The target was archemetzincin from Nitrososphaerota.

Target sequence: MEIVLQPVLTDLDNNTLNNLGNDISREFENTRVTVSSATNNSNLMQLKKDITFQSSFDKHRNQWYSPKLLVWFFEKFRPNKDTKILFILDADAYSDGLNYVLGEAYPKGGLGIIYLPRIRQEFYGLKPDNKLFFERMVKESVHELGHVFGFSHCKNLQCVMHFSNTLKDTDNKMRCFCGTCRMKKIIF

Starting minibinder sequence: MSEVRFVMLDGEQLNVGNDDDVEKVREVARSRRIADVFVFDEPDYVRIFIRFSDGSYMSFVLPRRRRR

Structure prediction before any mutation:
């Protein structure tokens, strides 16, 4: 099983993305995590001028509509059953019934997205904190990939699969699956 | 709980309890051709995303029921 990390519209450096891949790989058994370059994928060329991609932006909210992005990425990438893709998108997003989302998954499509702006201190007018930003990015990545691998939300507040209503909920949980969730994975 | 309360129509959130919003949904059904449907079958809910042939869309979420 391969997990591909695909940066989109972001200035995250390669060292940060490689470190993220290494930390993700610790949470998923029998998987290899690789980082893909945006410049090496023709589907991602000139997104700022792509009318169909840009149609996912909601001018009234000043946010991207996450389900439409999921459909767009699925149609362009169509990952096979042996590959899952996590898109790392530096854009603020919302979904049905939510004022914002930190990520969203399309499990049957084999992909998910995490959205970076709100996990940065700067989004709230606070002093930058790269360590906190990275920790939040790991937690959201593992959470959305957990959905892609078929995990549901968990009642355990410390489990990475616990649903985060707020960023504080994300900060209070671990980056790993709880024992109950791990047992569901082993039953295969 | 388990009812659809909102429909997303081209960036507008429509309330299914509002008669004017329901009429907007009905007008779409009468005037637009479905080109594709995407089903997001997630553990906690199902999303139906409908693309129309003119490039517009409609989306809604169905919560999953617990077994009784």
């Amino acid at each position: 099983m391969e997990i591909v990390l695909q940066p989109v519209l972001t200035d995250l450096d390669n060292n940060t993305l490689n470190n993220l891949g290494n930390d993700i790989s610790r949470e998923f058994e029998n998987t290899r995590v690789t980082v893909s370059s945006a410049t090496n994928n023709s589907n991602l060329m000139q997104l700022k001028k792509d009318i169909t991609f840009q149609s996912s932006f909601d001018k009234h909210r000043n946010q991207w509509y996450s389900p439409k992005l999921l459909v767009w990425f699925f149609e362009k990438f169509r990952p096979n059953k042996d590959t899952k893709i996590l898109f790392i998108l530096d854009a603020d997003a919302y979904s049905d019934g939510l004022n914002y989302v930190l990520g969203e998954a399309y499990p049957k499509g084999g992909l998910g997205i995490i959205y970076l702006p709100r996990i940065r201190q700067e989004f709230y007018g606070l002093k930058p904190d790269n360590k906190l930003f990275f920790e939040r990015m790991v937690k959201e990545s593992v959470h959305e990939l957990g959905h892609v691998f078929g995990f549901s939300h968990c009642k355990n507040l410390q489990c990475v699969m616990h649903f985060s209503n707020t960023l504080k909920d994300t900060d209070n949980k671990m980056r790993c699956f709880c024992g109950t969730c791990r047992m569901k994975k082993i039953i295969f | 709980m388990s009812e659809v309360r909102f429909v997303m129509l081209d960036g507008e959130q429509l309330n299914v309890g509002n008669d004017d919003d329901v009429e907007k949904v009905r007008e779409v059904a009468r005037s637009r051709r479905i080109a594709d449907v995407f089903v997001f079958d997630e553990p906690d809910y199902v999303r139906i995303f409908i693309r129309f042939s003119d490039g517009s869309y409609m989306s809604f979420v169905l919560p999953r029921r617990r077994r009784r």

None of these binders was made or assayed; all structures and binding effects were predicted.

The first step changed binder Phe40, which lay on the second strand against target Leu70, Val71 and Tyr106, to Trp. Predicted affinity improved greatly, and the substitution was kept. Trp40 retained those contacts and added a hydrogen bond to the backbone of target Ala105, although binder Asp41 lost its salt bridge to target Lys108. The indole probably suited the site by combining a broad nonpolar face with a well-placed NH donor.

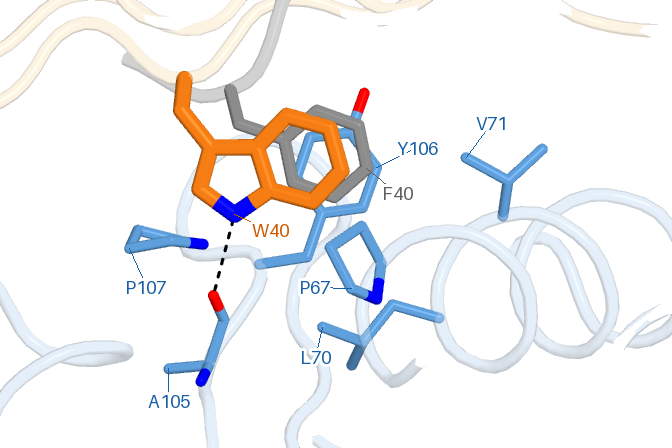
Phe40 to Trp, with the old side chain gray, the new one orange, and target residues including Leu70, Val71, Ala105 and Tyr106 blue. Throughout, dashed lines are the polar contacts of just the one model drawn; the text counts only contacts that most of the models share.

On the same strand, Phe38, which touched target Val71, Phe74, Glu75 and Tyr106, was changed to Tyr. In this variant the modelled interaction was favoured, and Tyr38 was carried forward. The ring kept its neighbours and gained a hydrogen bond to Glu75, suggesting that the hydroxyl added a polar contact without sacrificing packing.

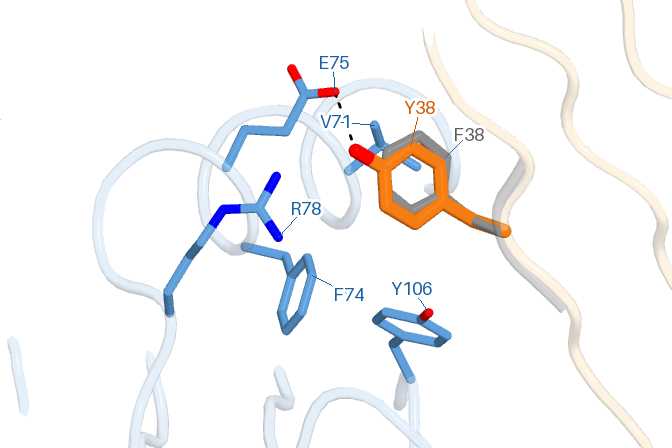
Phe38 to Tyr beside target Val71, Phe74, Glu75 and Tyr106.

Glu3 to Leu altered a binder loop residue with no lasting target contact. It seemed to leave predicted affinity intact and was not adopted. Leu3 likewise found no stable partner.

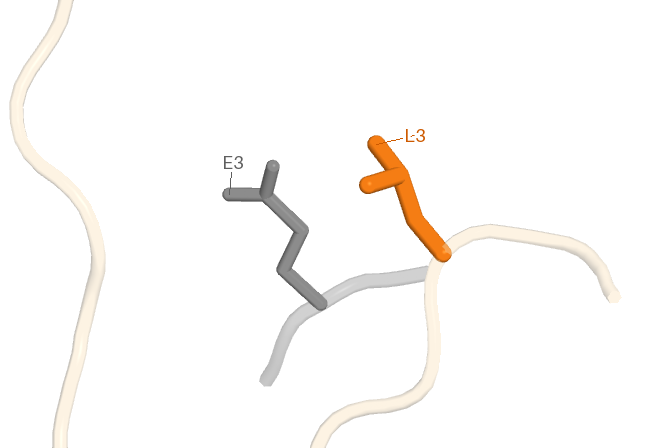
Glu3 to Leu, with no target residue near enough to draw.

Trp40 to Tyr replaced the ring that rested on target Leu70 and Tyr106 and bonded to Ala105. Computed affinity moved sharply downward, so Trp40 stayed. The variant could not be placed reliably on the target. Tyrosine presumably could reproduce neither the breadth of the indole nor the position of its donor.

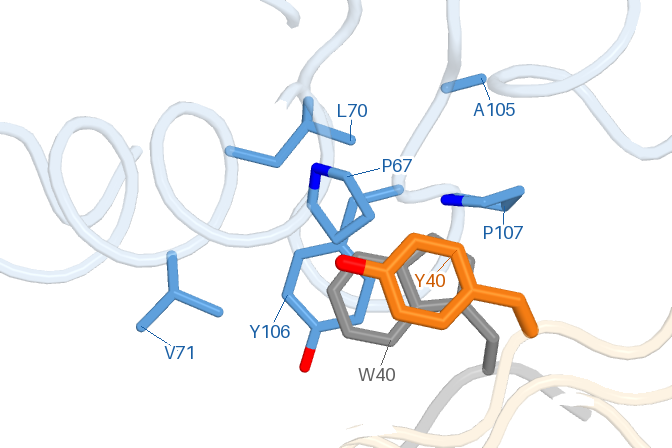
Trp40 to Tyr beside target Leu70, Val71, Ala105 and Tyr106.

Ser31 to Thr changed a residue of the binder's helix that made no persistent target contact. Judged against the best design so far, it conferred essentially no change in predicted binding and was set aside. Thr31 also remained outside the interface.

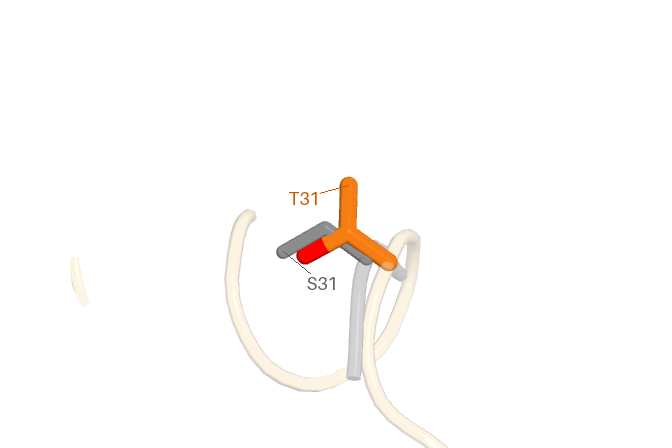
Ser31 to Thr, with no target residue within drawing range.

The next step combined Tyr38 to Gln, Arg51 to Leu, Gly55 to Asp and Tyr57 to Glu. On the target, Tyr38 had covered the patch around Phe74, Arg51 had paired with Glu75, Gly55 had grazed Lys68, and Tyr57 had lain against Tyr65 and Lys68. This binder was predicted to hold the target far less well than the best design so far and was discarded. Gln38 still bonded to Glu75 but packed only against Val71, Leu51 lost the salt bridge, and Trp40 lost its hydrogen bond. New polar contacts, from Asp55 to target Ser55 and Lys68 and from Glu57 to Lys68, apparently did not compensate, though no single substitution could be blamed.

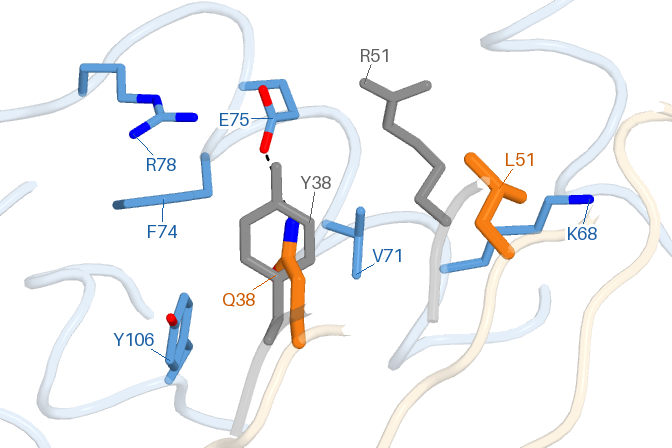
Tyr38 to Gln and Arg51 to Leu near target Lys68, Val71, Phe74 and Glu75.

Binder Ser59, hydrogen-bonded from the fourth strand to target Tyr65, was then changed to Met. Predicted affinity worsened greatly, and serine was retained. Met59 reached target Pro67 but gave up the hydrogen bond, suggesting that a small hydroxyl fitted here better than a long nonpolar chain.

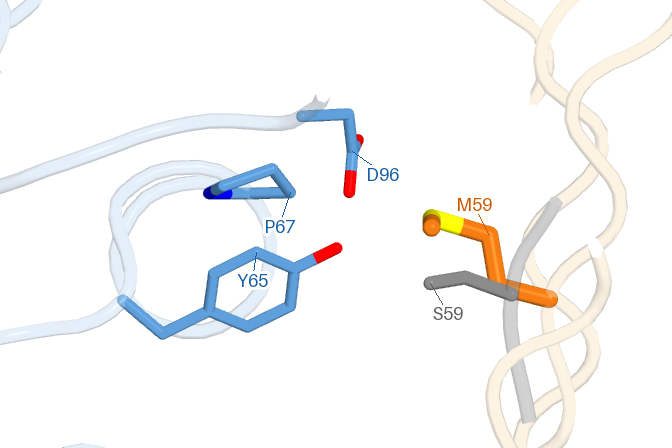
Ser59 to Met among target Tyr65, Pro67 and Asp96.

Tyr38 to Glu, Glu42 to Asp, Gly55 to Tyr and Val61 to Ala came together. Tyr38 had bonded to target Glu75, Glu42 and Gly55 had brushed target Pro107 and Lys68 respectively, and Val61 had rested on target Asp96. The modelled interaction was strongly disfavoured, and the set was dropped. No dependable pose emerged. A carboxylate beside Glu75 was a plausible liability, but this step did not isolate it.

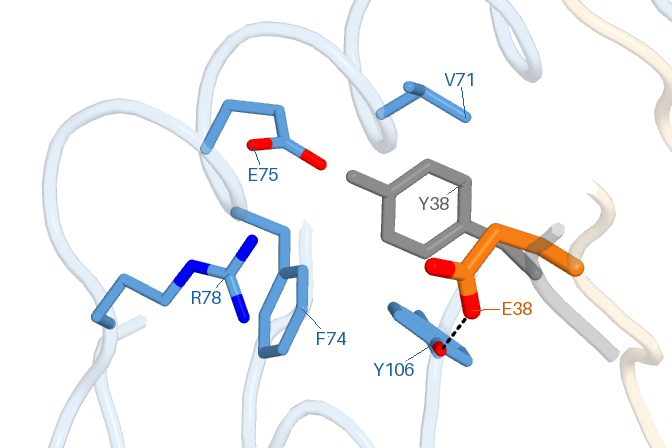
Tyr38 to Glu beside target Val71, Phe74, Glu75 and Tyr106.

Another step joined Trp40 to Phe, Phe49 to Leu, Arg51 to Tyr and Tyr57 to Trp. On the target, Trp40 had bonded to Ala105, Phe49 had spanned Pro67, Lys68 and Val71, Arg51 had paired with Glu75, and Tyr57 had touched Tyr65 and Lys68. The combination seemed to diminish predicted affinity greatly and was rejected. Phe40 lacked the backbone bond, Leu49 reached only Pro67, and Tyr51 traded the salt bridge for packing against Lys68 and Val71, while Trp57 kept the earlier partners. Binder Tyr38 also lost target Phe74 and Tyr106, so several losses may have contributed.

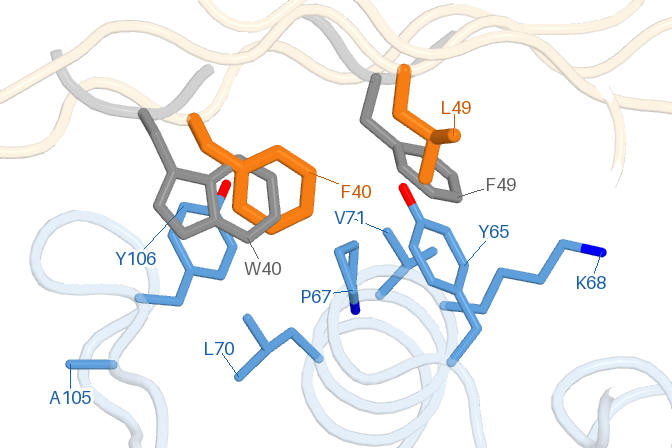
Trp40 to Phe and Phe49 to Leu near target Pro67, Leu70, Val71 and Ala105.

Val39 to Gln replaced a second-strand residue that leaned on target Lys108. Computed affinity moved downward, and valine stayed. Gln39 hydrogen-bonded to the lysine instead. That bond was perhaps worth less than the nonpolar contact and strand preference of valine.

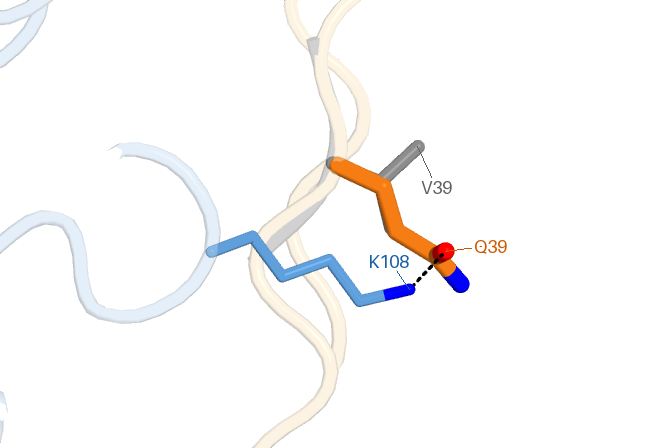
Val39 to Gln beside target Lys108.

Arg47 to Ile, Phe49 to Asp, Gly55 to Tyr and Tyr57 to Arg followed as a group. Arg47 had touched target Pro67, bonded to Ser95 and formed salt bridges with Asp96 and Glu104, while the other three had lain around target Lys68. Judged against the best design so far, the group conferred greatly diminished predicted binding and was not kept. Its placement was uncertain. Lost salt bridges, lost aromatic packing and a positive charge near Lys68 were all possible causes.

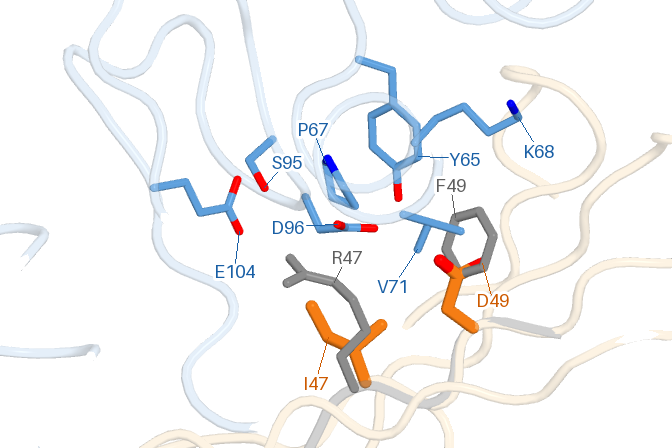
Arg47 to Ile and Phe49 to Asp, laid onto the earlier design's pose, near target Pro67, Lys68, Asp96 and Glu104.

Tyr38 to Glu was then made alone, removing the ring that met target Val71, Phe74, Glu75 and Tyr106. The binder bearing it was expected to adhere far less well than the best design so far, and Tyr38 remained. Again there was no trustworthy pose. This substitution thus sufficed for a large loss, probably by removing packing and bringing like charges together.

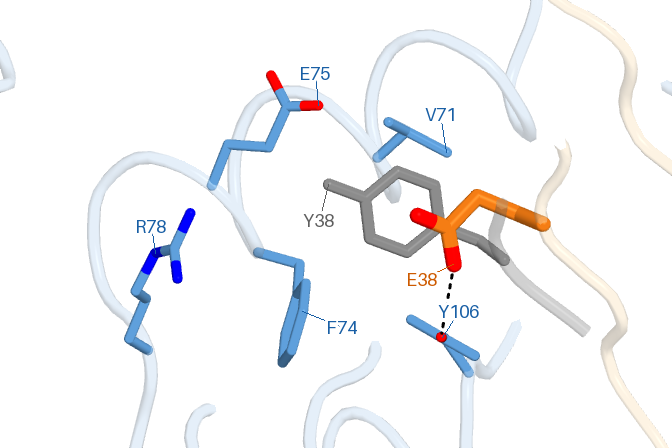
Tyr38 to Glu near target Val71, Phe74, Glu75 and Arg78.

Gly11 to Tyr, Pro43 to Leu and Asp44 to Gln, all in binder loops, were combined with Phe49 to Leu. Gly11 had skimmed target Asp58, Pro43 had skimmed target Ser152, Asp44 had no stable partner, and Phe49 had covered target Pro67, Lys68 and Val71. Predicted affinity worsened greatly, and none was retained. Without a reliable pose, contacts could not explain the result. Leu49 had now appeared in two unfavourable combinations, but never alone.

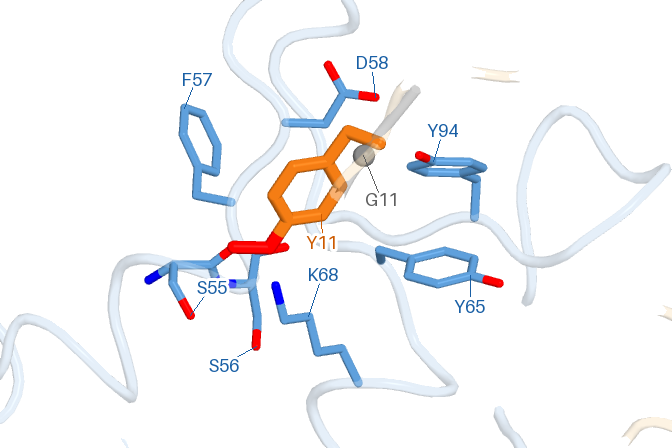
Gly11 to Tyr near target Asp58, Tyr65 and Tyr94.

Val39 to Asn revisited the binder residue resting on target Lys108. In this variant the modelled interaction was strongly disfavoured, and valine was again kept. Like glutamine, Asn39 exchanged packing for a hydrogen bond to Lys108. The larger penalty may have reflected asparagine's poorer fit to a strand.

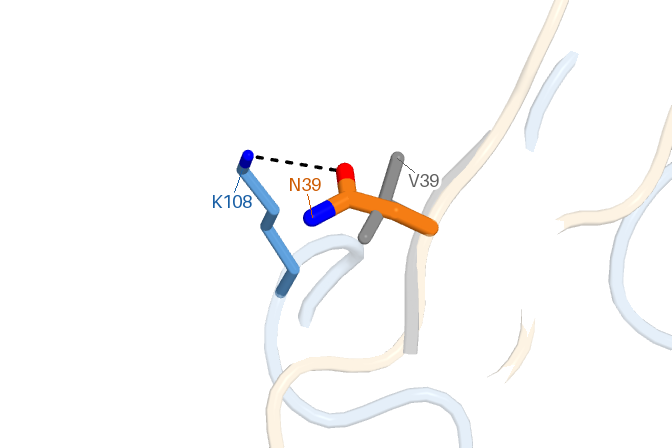
Val39 to Asn beside target Lys108.

Arg5 to Met, Glu42 to Met, Pro43 to Ala and Ser53 to Glu were made together in the binder's loops. Glu42 and Pro43 had only grazed target Pro107 and Ser152 respectively, and the others had no consistent contact. The set seemed to enhance predicted affinity and was adopted. Met42 settled against target Pro107 and His147, Ala43 still grazed Ser152, and Met5 and Glu53 remained unengaged. Binder Ser59 also gained a hydrogen bond to target Asp96. The nonpolar reach of Met42 was a plausible cause, though its contribution was not isolated.

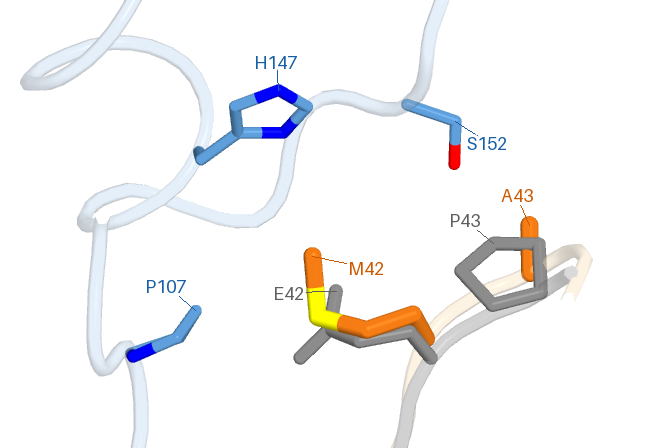
Glu42 to Met and Pro43 to Ala near target Pro107, His147 and Ser152.

This design was the best overall and was predicted to bind far better than the starting binder. It carried Phe40 to Trp, Phe38 to Tyr, Arg5 to Met, Glu42 to Met, Pro43 to Ala and Ser53 to Glu.

Final sequence: MSEVMFVMLDGEQLNVGNDDDVEKVREVARSRRIADVYVWDMADYVRIFIRFEDGSYMSFVLPRRRRR

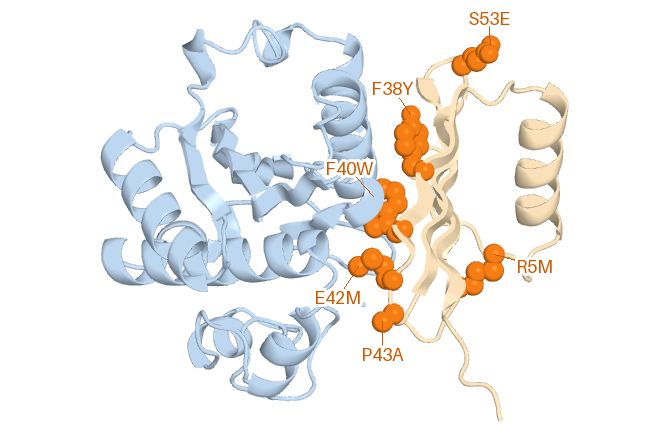
The final complex, with the target pale blue, the binder pale orange, and side chains differing from the start as orange spheres.

The predictions favoured a binder sheet that laid aromatic rings against the target surface around Leu70, Val71 and Tyr106 while also offering hydrogen bonds: Trp40 to the target's Ala105 backbone, and Tyr38 to its Glu75. Single substitutions also supported nonpolar Val39 and small, polar Ser59. Aromatic Phe49 and Tyr57, and Arg47 and Arg51 opposite the target's acidic residues, appeared worth preserving, and Met42 worth including, although that evidence came from combined changes. The predictions disfavoured an acid at binder position 38, an amide at 39, a smaller ring at 40 and methionine at 59, and were indifferent to the changes tried outside the interface at positions 3 and 31.